# Side-chain requirements for an antibody Fv against a Legionellales carrier domain

The target is a carrier domain-containing protein from Legionellales, possibly a single domain of it. The site is a largely hydrophobic helical face and an adjoining loop, bordered by acidic residues. All structures and binding effects described here come from computation, not measurement.

Target sequence: MKHNLTEKIKNALIKVLNLDSNKNIISTTRLKEDLGLDSMSSLTFLMALEESIIGFIVDPETLESNHLETLDTITEYVLLQLKEAKDVYY

Starting Fv: VH: QVQLQQSGAELVRPGTSVKVSCKASGYTFTNYDMQWIKQRPGQGLEWIGVIILAKDYTDYNANFKGKATLTADKSSSIVYMQLSSLTSDDSAVYFCARDLDPRLAIIAYWGQGTTLTVSS VL: DVVMTQTPLSLPVSLGDQASISCSSSQSGSPVKPFLQFHWYLQKPGQSPKLLIYKVIKRFSGVPDRFSGSGSGTYFTLKISRVEAEDLGVYFCSQKKGYLTTFGGGTKLEIK

The two are predicted to dock like this:
């Protein structure tokens, strides 16, 4: 479900960035500018998503900087990768 | 258990060709790419190219275009690398290697290597 | 093309020491993409190389937790908290751009 997925992504951001559990993270929240995501925390965040989201693997060839811009853009990237995994393995 | 068994050492003359084999076992052969790496004595590692078995597609390091040709026999689970117009610079150990994951080209499992000596 | 520069070329140690091996990459780009394509290998004497750490920080299956990786910008570090005899050999970094994999020149970890 997209709602469950979005909550997993928010929880990973909170954990990786040591954010207050009450932090308001909405679809337009900017990951770098609003939450402080940098290069290494981006890697840690993406690896945390791979661990928590069954079937999700980051493809370096498809990942672009704009995918890590907002909560919405990273959520859409994860959905696209999950769809491609189904097309390859099913 | 993933295993990559390469053919034995080769001693060949300059100007000839050689074909090295890499037999895969312990996994579904066509689900993973196979890469080849060269290591000259006392030197580092040089990537030769990849065969993408799911797509029958190959790609090569520019330094090996025209030198190396990758092919496969899917029924026997064997990848071949042919090296042409051999010179002493081709004397090296050659490794086949399988990717970690079908979606990622991260070299993870290596064959034992095949030593090629071009006579001088 | 990517140029990988490893330092040091030789790293003599006593067993039980900490060790640190560095690799710099000429590749620049988005903050995370070069990290996803950066890996470490160990070649023990007389053996094939083996995957050690991938995507900068992830240990391959069977790799002990005394091995750790980190990165900043184009600079990457492999650390060994307590060197054991089985850790001796040549360490290679690698980075992929497109299909092409480029390896560093290697760092030989050896006994003083």
């Amino acid at each position: 479900m997209k709602h469950n997925l979005t909550e997993k992504i928010k929880n990973a951001l909170i954990k990786v960035l040591n954010l207050d559990s009450n932090k308001n993270i909405i679809s337009t929240t900017r990951l770098k500018e609003d939450l402080g995501l940098d290069s290494m925390s981006s890697l840690t965040f993406l690896m945390a998503l791979e661990e928590s989201i069954i079937g999700f693997i980051v493809d370096p060839e498809t990942l672009e900087s704009n995918h890590l811009e907002t909560l919405d853009t990273i959520t859409e990237y994860v959905l696209l990768q999950l769809k491609e995994a189904k097309d390859v393995y099913y | 258990q993933v295993q990559l068994q390469q053919s034995g050492a080769e001693l060949v003359r300059p100007g000839t060709s050689v074909k090295v084999s890499c037999k895969a076992s312990g996994y579904t052969f066509t689900n993973y790419d196979m890469q080849w790496i060269k290591q000259r004595p006392g030197q580092g590692l040089e990537w030769i190219g990849v065969i993408i078995l799911a797509k029958d597609y190959t790609d090569y390091n520019a330094n090996f275009k025209g030198k190396a040709t990758l092919t496969a026999d899917k029924s026997s689970s064997i990848v071949y690398m042919q090296l042409s117009s051999l010179t002493s610079d081709d004397s090296a150990v050659y490794f086949c290697a399988r990717d970690l994951d079908p979606r990622l080209a991260i070299i993870a499992y290596w064959g034992q290597g095949t030593t090629l000596t071009v006579s001088s | 093309d990517v140029v990988m520069t490893q330092t040091p070329l030789s790293l003599p140690v006593s067993l039980g020491d900490q060790a640190s091996i560095s690799c710099s990459s000429s590749q620049s780009g988005s903050p995370v993409k070069p990290f996803l394509q950066f890996h470490w290998y160990l070649q023990k004497p007389g053996q094939s190389p083996k995957l050690l750490i991938y995507k900068v920080i992830k240990r391959f299956s069977g790799v002990p937790d005394r091995f750790s990786g980190s990165g900043s910008g184009t600079y990457f570090t492999l650390k060994i908290s307590r060197v054991e005899a089985e850790d001796l050999g040549v360490y290679f970094c690698s980075q992929k751009k497109g299909y092409l994999t480029t390896f560093g020149g290697g760092t030989k970890l050896e006994i003083k």

Numbering is sequential along each chain. Binder residues carry the prefix VH or VL, and unprefixed residues belong to the target.

Initially, VL Phe35, Leu36, Val56 and Ile57 gather around target Leu43, while VL Lys55 and Lys58 form salt bridges with target Glu50. CDR-H3 reaches target Ile57 through VH Arg103 and Leu104. Each variant is built on, and compared with, the best design so far.

## 1. VL Val32Ile

Applied to this binder, VL Val32Ile is predicted to be neutral for binding. In CDR-L1, valine only grazes the target, whereas isoleucine rests against Ser42, Leu43, Leu46 and Leu63. VL Leu36 loses its contact with Leu43, however, which may offset the gain. The change is not kept.

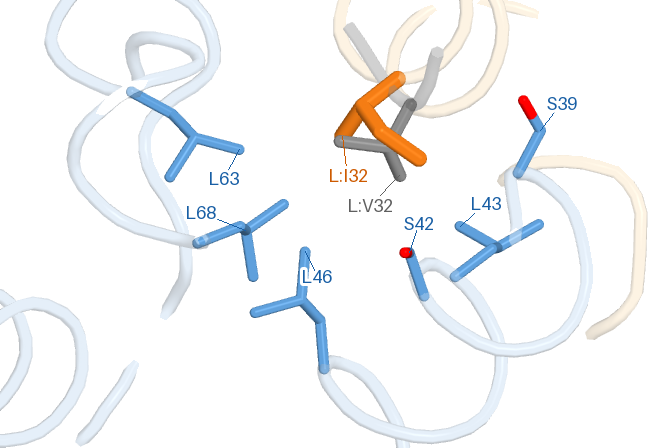
VL Val32Ile, old side chain in gray and new in orange, with target residues including Ser42, Leu43, Leu46 and Leu63 in blue. The close-ups each come from a single predicted structure, whose polar contacts are dashed; only those that persist from model to model count as bonds in the text.

## 2. VH Leu104Phe and VL Leu36Ile

Predicted binding after VH Leu104Phe and VL Leu36Ile is greatly reduced, and both are discarded. VH Leu104 normally touches target Ile57, and VL Leu36 lies against Leu43, Val58 and Pro60. The variant has no reliable pose. Ring bulk or altered branching may spoil the fit, but their effects cannot be separated.

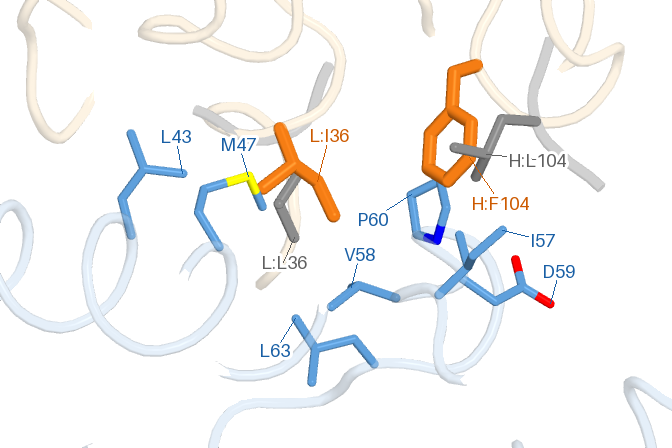
VH Leu104Phe and VL Leu36Ile with target Leu43, Ile57, Val58 and Pro60.

## 3. VL Val56Leu

VL Val56Leu is evaluated for its effect on binding, and the prediction is strongly favorable. Valine at this CDR-L2 position contacts only Leu43, while leucine also reaches Met40. The longer side chain probably buries more of the hydrophobic helix face. This becomes the best design so far.

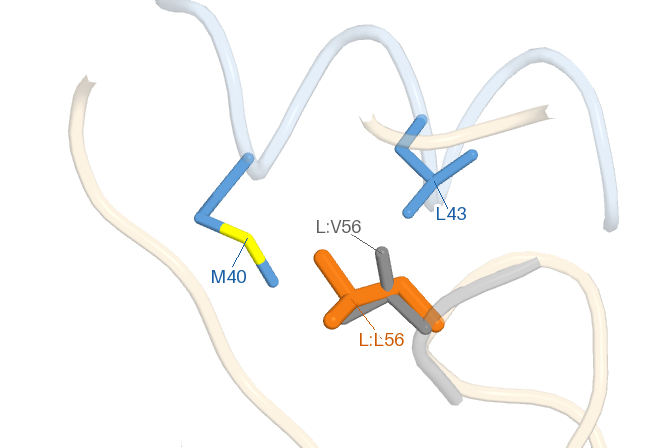
VL Val56Leu with target Met40 and Leu43.

## 4. VH Leu104Trp, VL Ile57Arg and VL Lys58Ile

Together, VH Leu104Trp, VL Ile57Arg and VL Lys58Ile are predicted to be highly detrimental, and none is retained. The original residues contact target Ile57, Leu43, Met47 and Glu50, but the variant cannot be placed confidently. Added bulk, a charge on hydrophobic surface and removal of the lysine's salt bridge could each contribute.

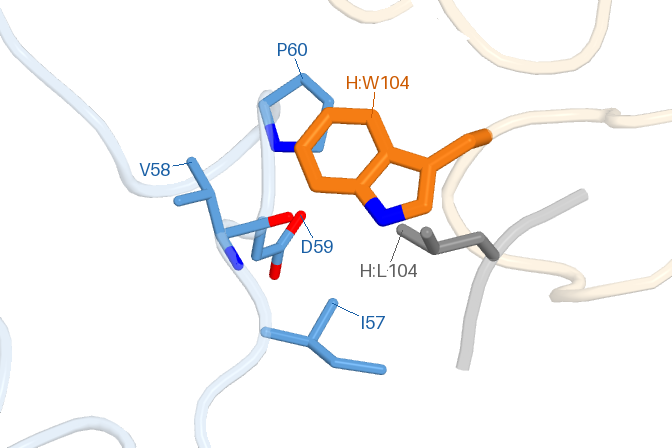
VH Leu104Trp, overlaid on the earlier pose, with target Ile57, Val58, Asp59 and Pro60.

## 5. VH Arg103Leu and VL Phe35Leu

Modelled binding after VH Arg103Leu and VL Phe35Leu falls sharply, so the pair is dropped. The arginine hydrogen-bonds to the Gly55 backbone and lies against target Ile57 and Tyr89, while the phenylalanine covers Ser39, Met40 and Leu43. No dependable pose emerges. Leucine cannot supply the arginine's hydrogen bond and is smaller than phenylalanine, so either change may matter.

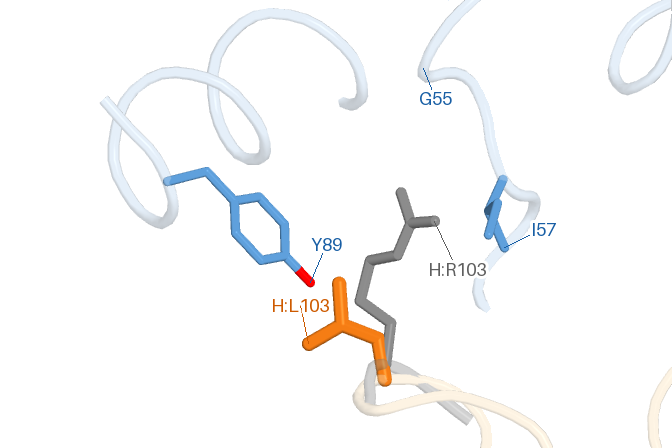
VH Arg103Leu, overlaid on the earlier pose, with target Gly55, Ile57 and Tyr89.

## 6. VL Ser30Asn

For VL Ser30Asn, the computed verdict is neutral. Serine brushes Ser65, and asparagine brushes both Glu64 and Ser65. Such marginal contact in CDR-L1 probably offers the amide little to gain, and the change is not adopted.

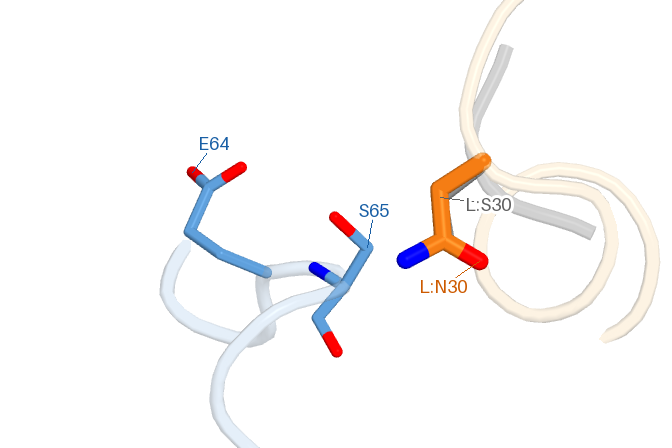
VL Ser30Asn with target Glu64 and Ser65.

## 7. VL Phe38Leu

VL Phe38Leu is predicted to be neutral for binding and is set aside. Neither side chain touches the target consistently. VL Pro31 loses its contact with Ser39 and VL Lys58 its salt bridge with Glu50, suggesting that neither interaction is essential.

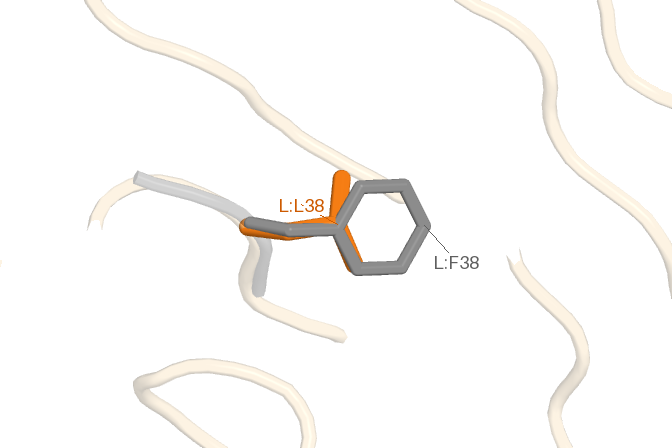
VL Phe38Leu, with no target residue close enough to draw.

## 8. VL Phe35Tyr and VL Ile57Tyr

Expected binding after VL Phe35Tyr and VL Ile57Tyr is much weaker, and neither is kept. Both original residues contact Leu43, with VL Ile57 also covering Met47. The variant's placement is uncertain, but the hydroxyl groups or extra bulk plausibly suit this nonpolar patch poorly.

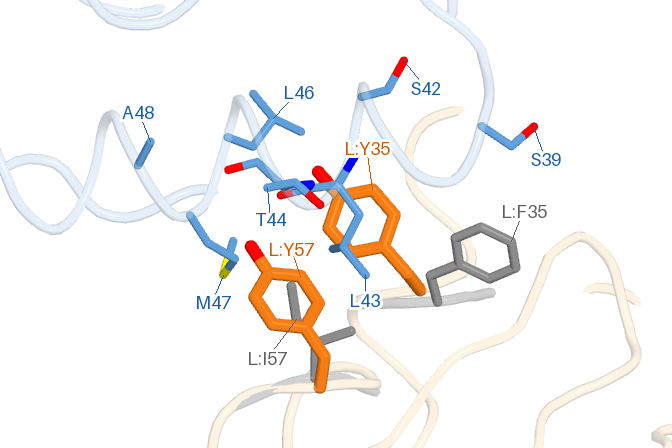
VL Phe35Tyr and VL Ile57Tyr, overlaid on the earlier pose, with target Ser39, Leu43, Thr44 and Met47.

## 9. VH Arg103Ser

For VH Arg103Ser, the prediction is strongly unfavorable, and arginine stays. No credible pose is found. Serine is presumably too short to reach the Gly55 backbone or cover target Ile57 and Tyr89. As a lone change, it shows how heavily the modelled complex depends on this arginine.

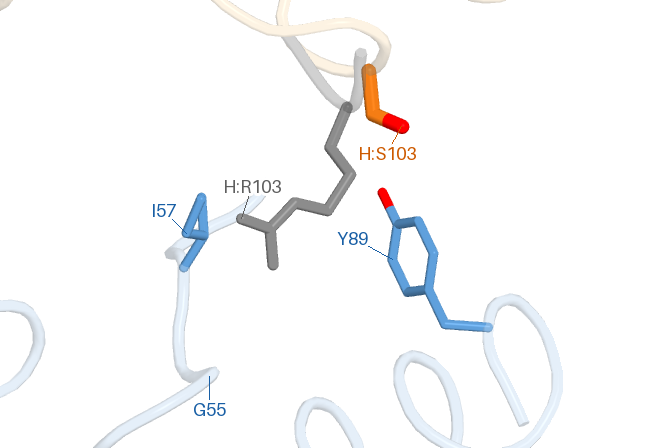
VH Arg103Ser, overlaid on the earlier pose, with target Gly55, Ile57 and Tyr89.

## 10. VH Arg103Thr

VH Arg103Thr is predicted to be very detrimental to binding and is rejected. The pose is again unresolved. Threonine adds a methyl group to serine but no reach, so the contacts at Gly55, Ile57 and Tyr89 appear to need both length and a hydrogen-bond donor.

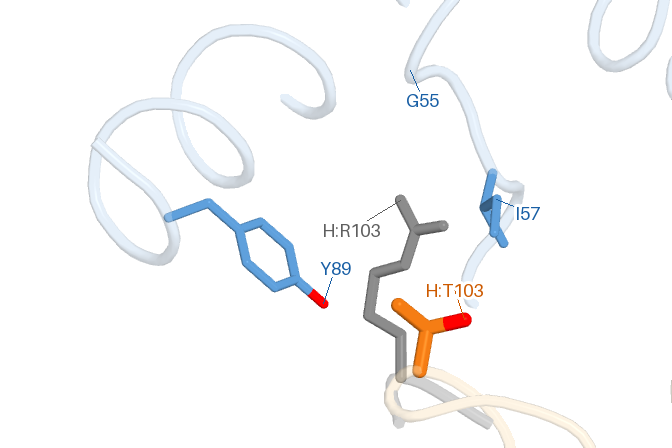
VH Arg103Thr, overlaid on the earlier pose, with target Gly55, Ile57 and Tyr89.

## 11. VL Lys58Asp

Predicted binding after VL Lys58Asp drops steeply, so lysine remains. It lies along Met47 and pairs with Glu50, whereas the aspartate variant lacks a trustworthy pose. Since variant 7 tolerates losing that salt bridge, repulsion from Glu50 or lost coverage of Met47 is the likelier cause.

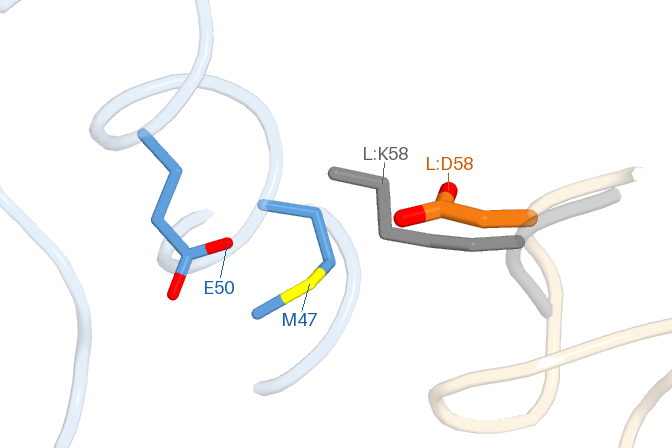
VL Lys58Asp, overlaid on the earlier pose, with target Met47 and Glu50.

## 12. VH Ile52Val, VH Asp99Ser and VL Gln37Asn

The computed assessment of VH Ile52Val, VH Asp99Ser and VL Gln37Asn is favorable, and all are carried forward. Neither VH position, in CDR-H2 and CDR-H3 respectively, contacts the target steadily. VL Asn37 rests on Pro60 as glutamine does, and VH Arg103 loses its contact with Tyr89. These contacts do not explain the gain. Removing a negative charge may help against an acidic site, but no change is isolated.

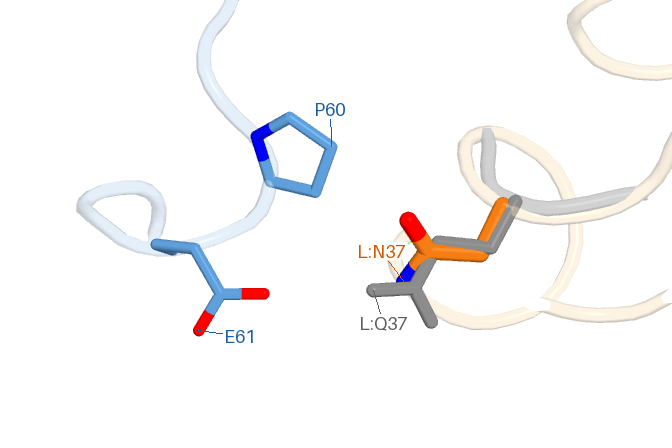
VL Gln37Asn with target Pro60 and Glu61.

## 13. VH Ala54Ser and VL Phe35Met

Applied together, VH Ala54Ser and VL Phe35Met are predicted to be neutral and are not retained. The CDR-H2 position makes no stable target contact with either residue. Methionine preserves the phenylalanine's contacts with Ser39, Met40 and Leu43, suggesting that a sizeable hydrophobic side chain can serve without a ring.

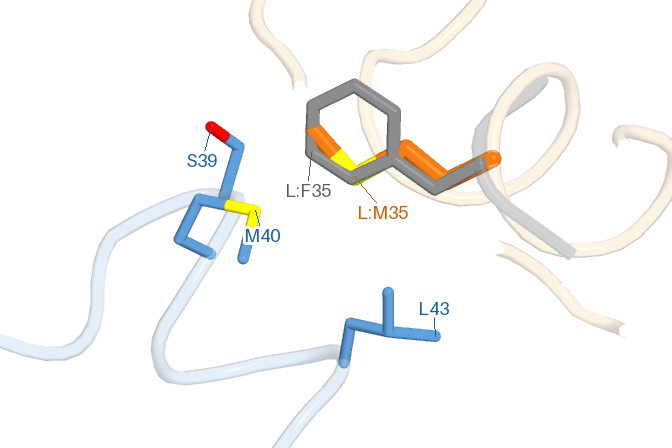
VL Phe35Met with target Ser39, Met40 and Leu43.

## 14. VL Ser30Asn, VL Val32Ile and VL Leu100Arg

Modelled binding after VL Ser30Asn, Val32Ile and Leu100Arg is essentially unchanged, and none is adopted. Asparagine now skims Ser65, and isoleucine meets Ser39, Ser42 and Leu63 where valine has only glancing contacts. The CDR-L3 position has no steady contact before or after. VL Lys33 gains a salt bridge with Glu64, yet, as in variant 1, added contacts bring no net predicted benefit.

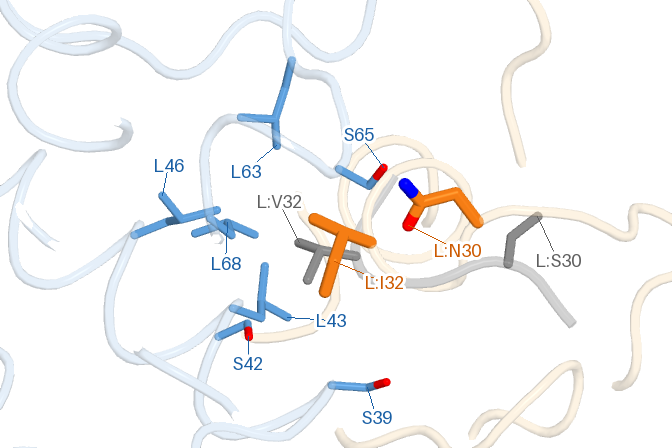
VL Val32Ile and VL Ser30Asn with target Ser39, Ser42, Leu63 and Ser65.

## 15. VH Leu104Arg, VL Leu36Phe and VL Leu56Met

For VH Leu104Arg, VL Leu36Phe and VL Leu56Met, the prediction is markedly unfavorable, and all are discarded. Arginine keeps the contact with target Ile57 but trades Asp59 for a salt bridge with Glu50. Phenylalanine adds Leu46 to the leucine's contacts, and VL Ser30 and Pro31 come to rest on Ser65. Methionine touches Met40 instead of Leu43, the partner of VL Leu56 in the current design. Losing that contact or crowding the interface may outweigh the additions, although the cause remains unresolved.

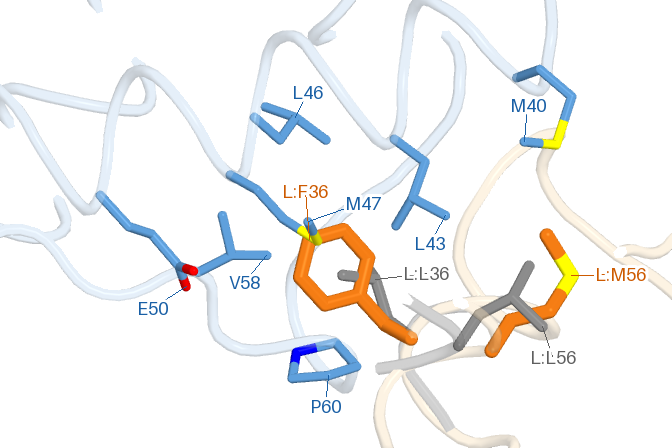
VL Leu36Phe and VL Leu56Met with target Met40, Leu43, Leu46, Val58 and Pro60.

## 16. VL Ser30Asn and VL Pro34Leu

VL Ser30Asn with VL Pro34Leu is predicted to be beneficial, and both are kept. Asparagine lightly touches Glu64 and Ser65, where serine has no steady contact. Neither VL Pro34 nor its replacement engages the target consistently, but VL Val32 now settles against Leu68. Replacing proline may let CDR-L1 adjust. VL Ser30Asn alone is neutral in variant 6, but VL Pro34Leu is never isolated, so the gain belongs to the pair.

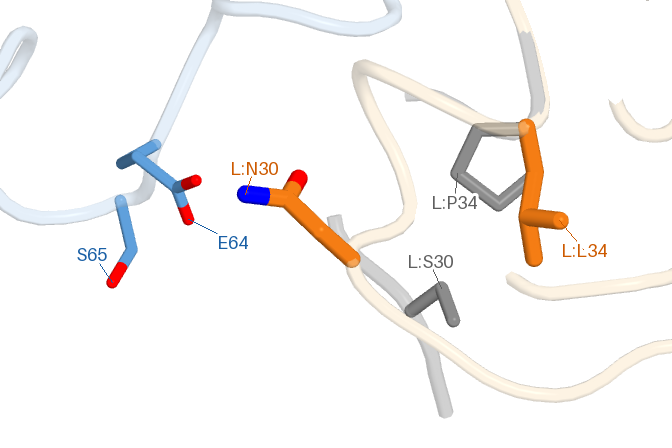
VL Ser30Asn and VL Pro34Leu with target Glu64 and Ser65.

## The resulting design and what the target wants

Variant 16 is the best overall, with a confidently modelled interface and far better predicted binding than the start. It carries VH Ile52Val and Asp99Ser, and VL Ser30Asn, Pro34Leu, Gln37Asn and Val56Leu.

Final Fv: VH: QVQLQQSGAELVRPGTSVKVSCKASGYTFTNYDMQWIKQRPGQGLEWIGVIVLAKDYTDYNANFKGKATLTADKSSSIVYMQLSSLTSDDSAVYFCARSLDPRLAIIAYWGQGTTLTVSS VL: DVVMTQTPLSLPVSLGDQASISCSSSQSGNPVKLFLNFHWYLQKPGQSPKLLIYKLIKRFSGVPDRFSGSGSGTYFTLKISRVEAEDLGVYFCSQKKGYLTTFGGGTKLEIK

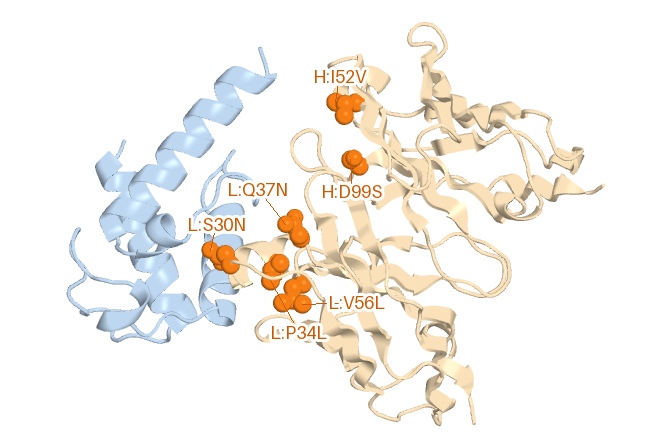
The final complex, with the target in pale blue, the binder in pale orange and side chains differing from the start as orange spheres.

The predictions favor hydrophobic cover around target Leu43 and Met47, supplied by phenylalanine or methionine at VL 35, leucine at VL 36 and VL 56, and isoleucine at VL 57. At the edges, they favor VH Arg103 reaching the Gly55 backbone and Tyr89, with VH Leu104 against target Ile57. VL Lys55 pairs with Glu50, VL Lys58 covers Met47, and VL Lys33 hydrogen-bonds to the backbone of Pro60 and Leu63.

They argue most clearly against short side chains at VH 103 and an acidic one at VL 58. Aromatic replacements at VH 104, VL 36 and VL 57 also fare poorly, though only in combinations. Extra contacts alone do not ensure better predicted binding, and changes outside the contact surface are worth exploring provided this core is preserved.